# Helices and loops of a minibinder against a bacterial acyltransferase

Target acyltransferase: MQSQNNCGFYTQNEIQELGFVRVGKNVLISKNAKIYGASKISIGSNVRIDDFCILSGRIEIGDFVHLGASSNITGSDVGVIIKDFCSISSHVRIFAISDDYTGEGMTNPCIPNHFKQIQKQRIILEKHCIIGSGSMIIPKAYLAEGVAVGAMSLLVRETKPWGVYFGIPAKRIKERKKDILQLEQEFLKTQNIMGGGDRQIISPSSKKVCA

Starting 73-residue minibinder: SNLNPDEQQYVREMIAIVRLAMQQAIDFHNEDDPDALYKEDNGDDGGYKSNKDHARDVYSRLSEMLSYLQSLL

Modelled complex:
């Protein structure tokens, strides 16, 4: 019985055996997450991936990123990029691919691509983005720096920095404060000062998985 | 209810997410900031839709979803 040693996360050795392109330090990945094609996925440092997440296709995750429970990231061959300090809440869907809905092509993975008109677009979340629970991000979305998407929202468009987008479809509904930029500088100083030789990094919380 | 305990828990999680979004809609509707977004055209050819009207519409749709989810328990 090993329940108390890992609290439901892969050990560091197990993470290495998953075969990611790259994985940094202080990474917590739930054993209940499903990783399809780790050889196309890179993960930075200080990342937590919660229960029942599904990751497939090309995915690049930076530093200080959280993927909340039951979220699905589908990068296909064009990829999903999630940069530093992004927060993906629970039950979020990020799809870099969509079938044709006009009737000009056939649909679904049981049909050869020759008969389909698949929309593919790389999805990028720039630094400091947050996506609220239950939201969906699909082509032709692009999340500029500091963009927040509210809960239960559908983002299908390019965004401009430091805005809050909300609804179905999501619209820019207010400007987002930039206090985060100063707080990031203060935080990084704490990491640098404490990281002289024995840095105390605040690891992603595993409290909900263990509790 | 026709749901087993795991299904009931899943519905309760969805209810919590819907309530979070409803609260965000309330907060956005009551925003007091100068209204730069009200001056931008976020709407269609039918004219400008204020951020307050957008938040109200989102709340209304979420309220219908909440009622349905609660009926499953």
């Amino acid at each position: 019985m090993q329940s108390q040693n890992n609290c439901g996360f892969y050990t560091q050795n197990e993470i290495q055996e998953l075969g990611f392109v790259r994985v940094g330090k202080n990474v917590l990945i739930s054993k209940n997450a499903k990783i399809y094609g780790a050889s196309k996925i890179s993960i930075g440092s200080n990342v937590r991936i919660d229960d029942f997440c599904i990751l497939s296709g090309r995915i690049e995750i930076g530093d200080f990123v959280h993927l909340g429970a039951s979220s699905n990231i589908t990068g296909s061959d064009v990829g999903v990029i999630i940069k530093d300090f992004c927060s993906i809440s629970s039950h979020v869907r990020i799809f870099a691919i969509s079938d044709d809905y006009t009737g000009e092509g056939m649909t679904n993975p049981c049909i050869p691509n020759h008969f389909k008109q698949i929309q593919k677009q790389r999805i990028i979340l720039e630094k400091h983005c947050i996506i609220g629970s239950g939201s969906m991000i699909i082509p032709k979305a692009y999340l500029a720096e500091g963009v927040a998407v509210g809960a239960m929202s559908l983002l299908v468009r390019e965004t401009k920095p430091w805005g809050v987008y909300f609804g179905i479809p999501a619209k820019r509904i207010k400007e987002r404060k930039k206090d985060i930029l100063q707080l990031e500088q203060e935080f990084l100083k704490t990491q640098n000062i404490m990281g002289g030789g024995d840095r105390q990094i605040i690891s992603p919380s595993s409290k909900k998985v263990c509790a | 209810s026709n749901l087993n305990p795991d299904e009931q828990q899943y519905v309760r999680e969805m209810i919590a997410i819907v309530r979070l979004a409803m609260q965000q809609a309330i907060d956005f509707h009551n925003e007091d900031d100068p209204d730069a977004l009200y001056k931008e055209d976020n709407g269609d050819d039918g004219g400008y839709k204020s951020n307050k009207d957008h938040a109200r519409d989102v709340y209304s749709r979420l309220s219908e979803m909440l009622s349905y989810l609660q009926s499953l328990l």

The target site combined loops bearing His91, Ala151 and Met152 with strands where nonpolar Phe166 and Ile173 lay beside basic Lys171, Arg172 and Lys174. Binder helices 1 and 3 spanned both regions, while helix 2 met the basic strand. Residues numbered 90 or above here belonged to the target, and all others to the binder.

Structures were computed, and every outcome came from a predicted interface score rather than a measurement. Each round mutated the template, the best design up to that point, and only an improvement replaced it.

## The helices over the strands

In round 1, N51R+R61I gave higher predicted affinity and became the template. Binder Arg51 still lay against target Ile173, though without the backbone hydrogen bond of Asn51, and Ile61 gave up a faint contact with Ile168. These contacts did not explain the gain.

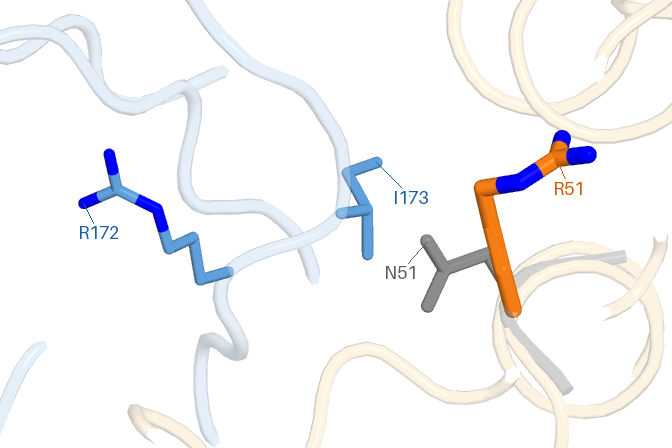
N51R is shown near target Arg172 and Ile173, with the old side chain gray, the new one orange and target residues blue. Dashes in these pictures mark polar contacts in a single prediction; the text counts only contacts that most of the models share.

Round 2, A25G+E40D+H54F, was far inferior by the score, and no reliable complex was modelled. In the template, Ala25 had rested on target Phe166, His54 had hydrogen-bonded to that residue's backbone, and Glu40 had lacked a steady partner. Glycine may have loosened helix 1, but the three effects could not be separated.

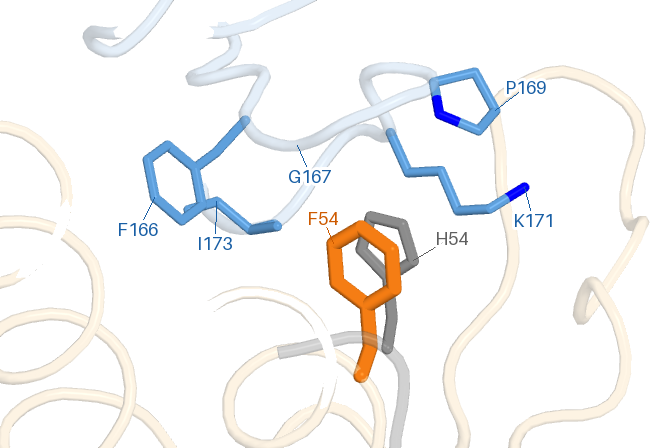
H54F is shown among target Phe166, Pro169, Lys171 and Ile173.

With Y38T+N42D in round 3, predicted affinity was essentially unchanged, and the template stayed. Thr38 lost the tyrosine's packing against target Arg172, and Asp42 lost the asparagine's hydrogen bond to that residue's backbone. Binder Arg51 picked up a bond to the same backbone, perhaps compensating.

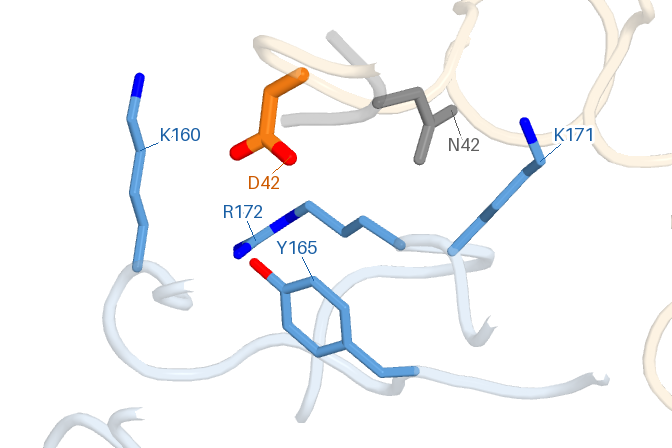
N42D is shown with target Lys160, Tyr165, Lys171 and Arg172.

## The basic strand and His91

In round 4, D33E+Y38F+I61R was computed to be favorable and was carried forward. Glu33, one methylene longer than aspartate, reached target Lys174, while the ring at position 38 shifted from Arg172 to Lys171. The restored Arg61 again grazed Ile168. Packing along the lysines' hydrocarbon stems plausibly helped, although no mutation was tested alone.

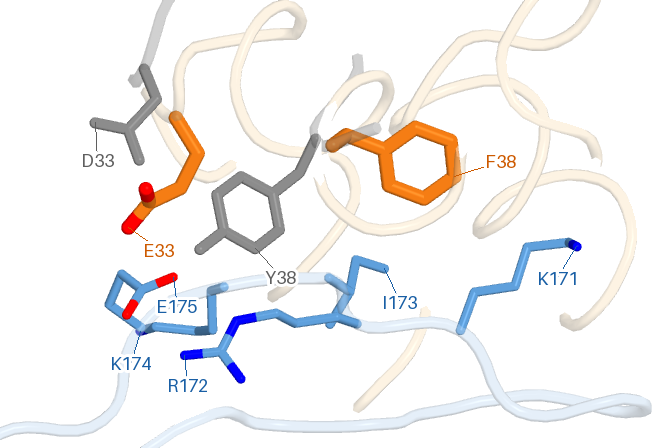
Y38F and D33E are shown along target Lys171 to Glu175.

Y10I+E33R lowered predicted affinity in round 5. Ile10 did not keep the tyrosine's contact with target His91. Arg33 traded packing on Lys174 for a hydrogen bond to the Ile173 backbone, and binder Asn42 stopped packing against Arg172. Either the lost packing or the extra positive charge beside a basic strand could have been responsible.

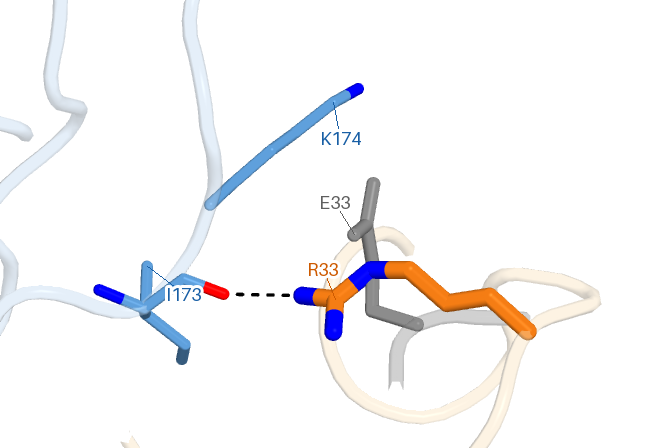
E33R is shown beside target Ile173 and Lys174.

Round 6, Y10W+D41M, was about level by the score and was not retained. Trp10 only brushed target His91. Met41 kept the aspartate's packing on Arg172, but shed both its salt bridge there and its like-charge proximity to Glu175. A new salt bridge from binder Asp45 to target Arg157 may also have helped balance the exchange.

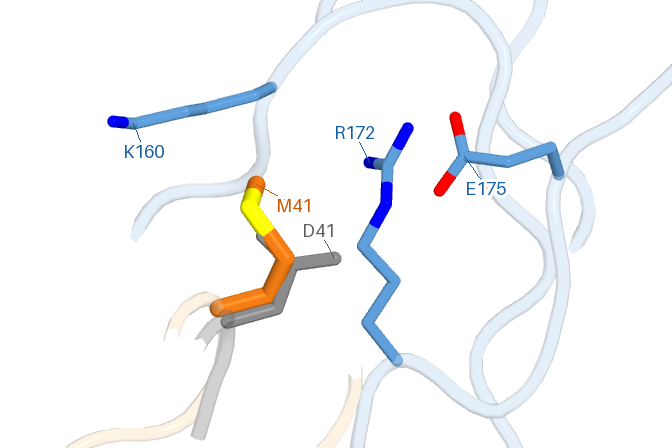
D41M is shown with target Lys160, Arg172 and Glu175.

## The contact face of helix 1

In round 7, L20P+A25G was computed to be unfavorable. Pro20 lost the leucine's contact with target Ala151, and Gly25, lacking a methyl group, scarcely reached Phe166. The salt bridge from binder Asp41 to Arg172 also disappeared. Proline and glycine both tend to destabilize helices, so the cost may have involved shape as well as packing.

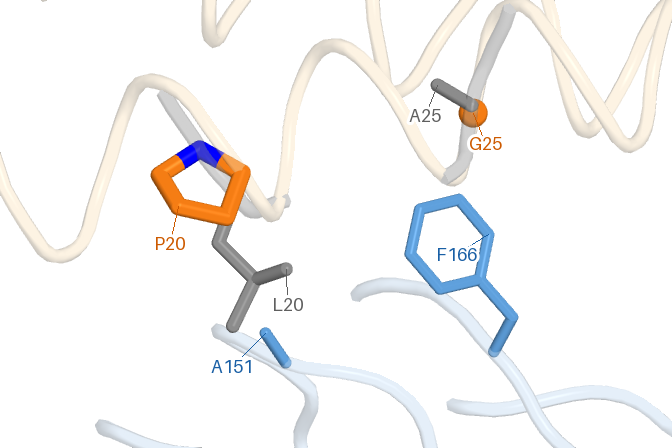
L20P and A25G are shown against target Ala151 and Phe166.

F28M+L62F, in round 8, was inferior by the score. Binder Phe28 had spanned target Val164, Phe166, Ile173 and Lys174, whereas methionine retained only Phe166 and Ile173. Position 62 met Met152 with either side chain. The narrower coverage at 28 was a likely cause, though a cost from the bulkier Phe62 remained possible.

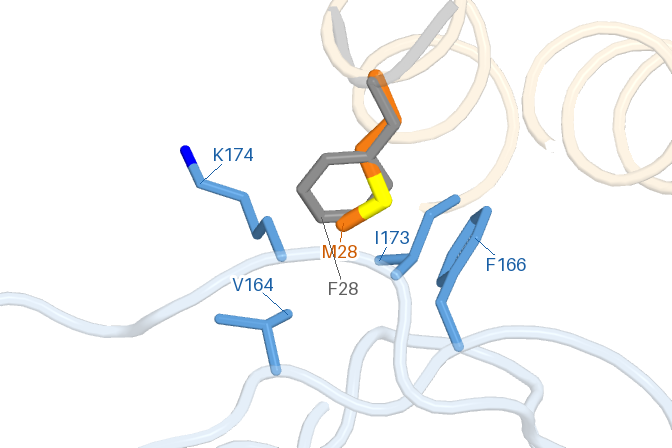
F28M is shown among target Val164, Phe166, Ile173 and Lys174.

Round 9 introduced E13T+I17G+D41Y, and predicted affinity was lower. Ile17 had nestled among target His91, Ser133 and Met152, but glycine made only glancing contacts, and position 13 stayed marginal. Tyr41 exchanged the Arg172 salt bridge for a hydrogen bond to Glu175. The space left by the isoleucine probably contributed to the decline.

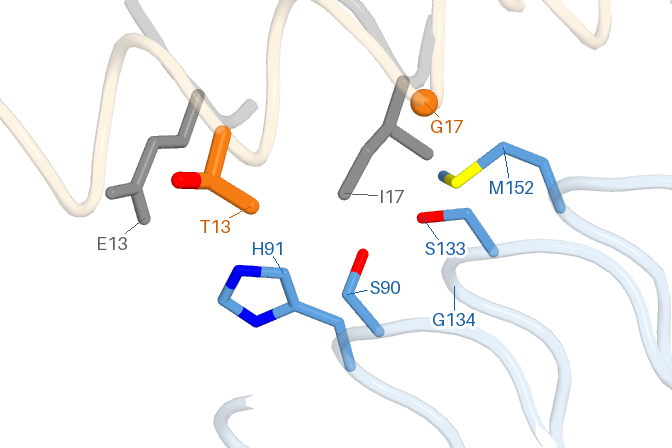
I17G and E13T are shown near target Ser90, His91, Ser133 and Met152.

## Helix 3 and the Phe166 patch

In round 10, H54F+M65Y was superior by the score and became the template. Phe54 gave up the histidine's backbone hydrogen bond but lay against target Phe166, Lys171 and Ile173, a surface suited to a nonpolar ring. Tyr65 kept the contact with Met152, which binder Val18 now joined. Neither mutation could be credited alone, but the result suggested that H54F by itself had not caused the drop in round 2.

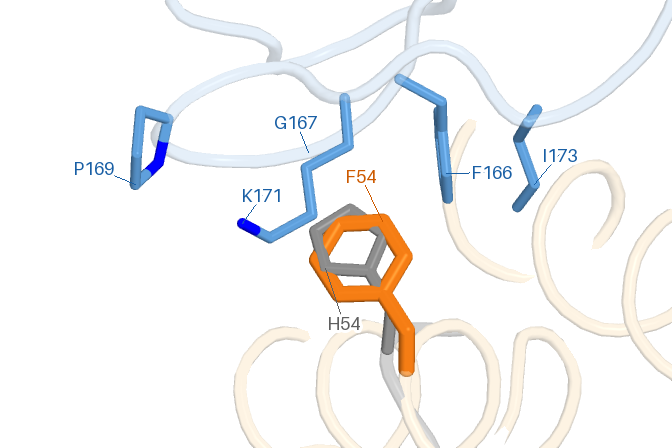
H54F is shown over target Phe166, Gly167, Pro169, Lys171 and Ile173.

R51V+F54Q gave much lower predicted affinity in round 11. Val51 still touched target Ile173, while Gln54 replaced ring packing on Phe166 with hydrogen bonds to the Phe166 and Pro169 backbones. Binder Val18 and Tyr48 also lost their contacts. The new bonds may not have repaid the cost of stripping water from an amide and removing the ring.

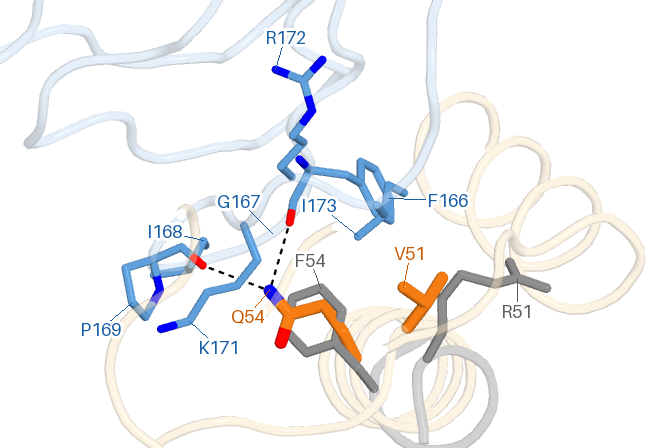
F54Q and R51V are shown near target Phe166, Pro169, Lys171 and Ile173.

Round 12, D45E+A55L, raised predicted affinity and supplied the next template. Glu45 formed a backbone hydrogen bond with target Lys171, which the aspartate had only skimmed. Leu55 reached Phe166, whereas alanine had merely grazed Ile173, and binder Arg51 switched from packing on Ile173 to bonding with its backbone. Fuller nonpolar coverage and the added bonds could both have helped.

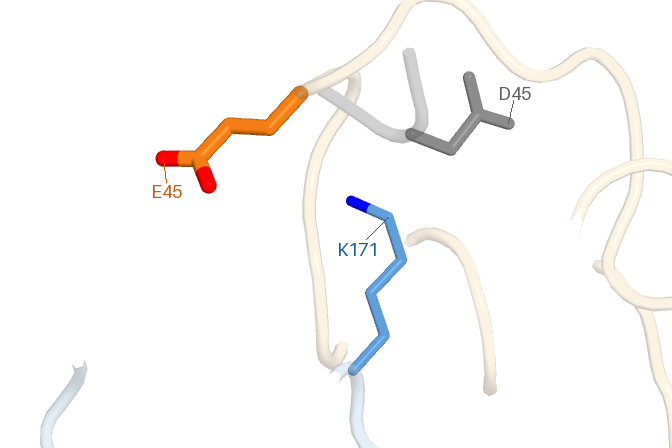
D45E is shown beside target Lys171.

## The Ala151 and Met152 loop

In round 13, A21V+E31Y was computed to be strongly unfavorable, and the binder could not be placed with confidence. Ala21 had sat against target Ala151 and Met152, and Glu31 had formed a salt bridge with Lys174. Crowding by the branched valine and loss of the charge pair were both plausible causes.

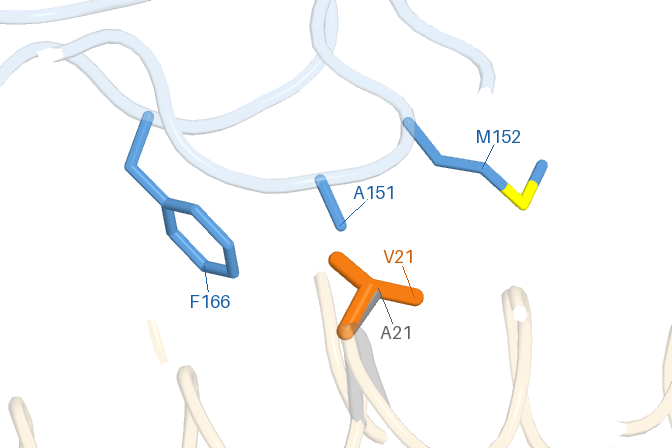
A21V is shown with target Ala151, Met152 and Phe166.

Q24S+Y65A was far inferior by the score in round 14. Ser24 still touched target Phe166 but lacked the glutamine's hydrogen bond to the Ala151 backbone, and Ala65 no longer reached Met152. Shortening both side chains apparently loosened the modelled hold on this loop.

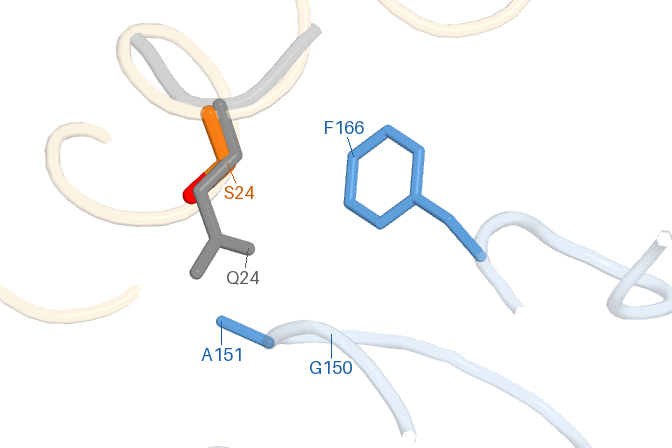
Q24S is shown near target Gly150, Ala151 and Phe166.

With A21L+F54R in round 15, predicted affinity fell sharply, and no dependable binding geometry emerged. Leucine may have overfilled the space that Ala21 occupied against the target loop. Arginine, meanwhile, put a positive charge where Phe54 had met Phe166, Ile173 and basic Lys171. As before, enlargement at 21 was not tested alone.

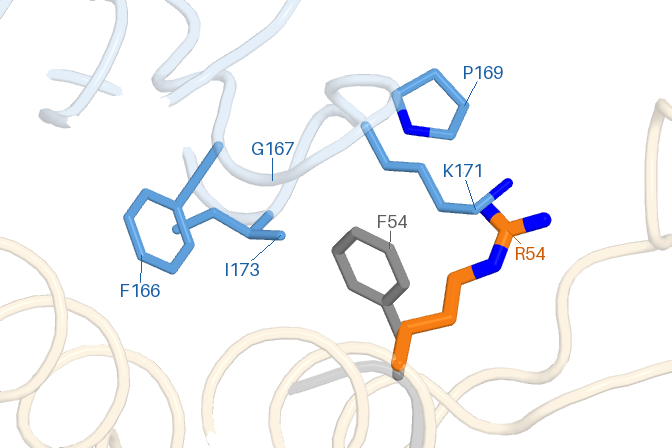
F54R is laid onto the template's pose, beside target Phe166, Lys171 and Ile173.

## The surface around Ile168 and Lys171

Round 16, F38D+G46D+R61Q, was inferior by the score. Asp38 lost the ring's packing on target Lys171 and Ile173, and Gln61 lost the hydrogen bond that Arg61 made to the Ile168 backbone in this template. The bonds from binder Glu45 and Arg51 also vanished. Asp46 gained a salt bridge with Lys171, apparently too little to offset these losses.

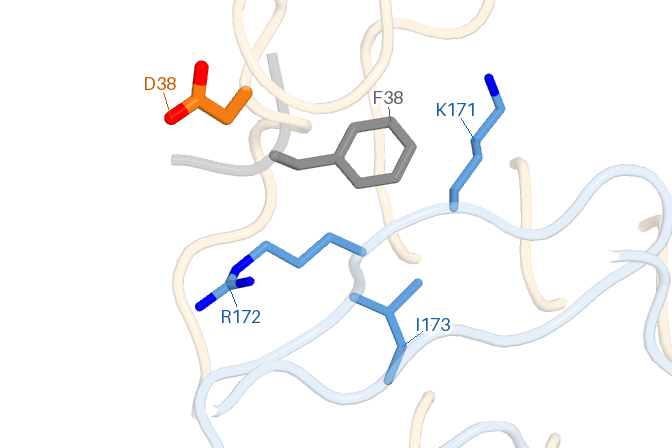
F38D is shown with target Lys171, Arg172 and Ile173.

In round 17, Q24S+V58D was computed to be highly unfavorable. Ser24 again lacked the bond to target Ala151. Asp58 bonded to the Ile168 backbone but abandoned the valine's packing on Phe166 and Gly167, bringing charge near a nonpolar surface. Two large declines involving Q24S pointed to a role for the glutamine without isolating it.

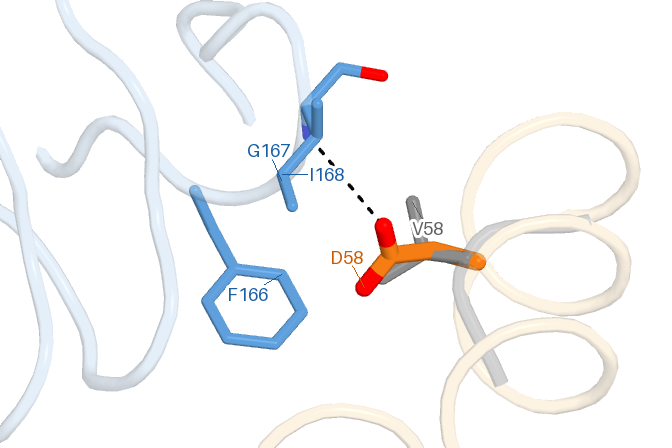
V58D is shown near target Phe166, Gly167 and Ile168.

## The interface as a whole

The round 12 template ranked best, carrying D33E+Y38F+D45E+N51R+H54F+A55L+M65Y. Its interface was confidently modelled, and its predicted affinity was far higher than that of the start.

Final sequence: SNLNPDEQQYVREMIAIVRLAMQQAIDFHNEDEPDALFKEDNGDEGGYKSRKDFLRDVYSRLSEYLSYLQSLL

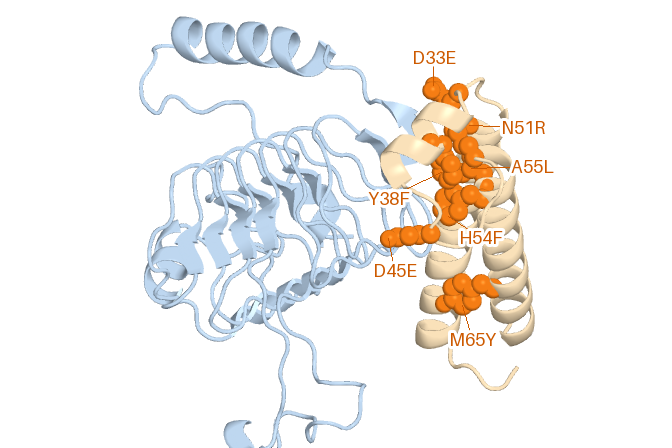
The final complex is shown with the target pale blue, the binder pale orange and side chains that differ from the start as orange spheres.

The predictions favored nonpolar coverage of target Phe166 and its neighbors, with aromatic rings at binder positions 28 and 54 and aliphatic side chains at 55 and 58. Around target Met152, they favored the bulk of Ile17, Leu62 and Tyr65. The best helix 1 kept leucine at 20, small alanines at 21 and 25, and a glutamine at 24 long enough to bond with the Ala151 backbone. The target's basic strand was best matched by Phe38, acidic residues at 31 and 33, and hydrogen bonds to its backbone, while polar contacts at 41 and 42 appeared more exchangeable.

Although mutations always came in combination, the predictions argued against glycine or proline in helix 1, larger residues at 21, a shorter one at 24, positive charge at 33, and polar or charged replacements for Phe54 and Val58.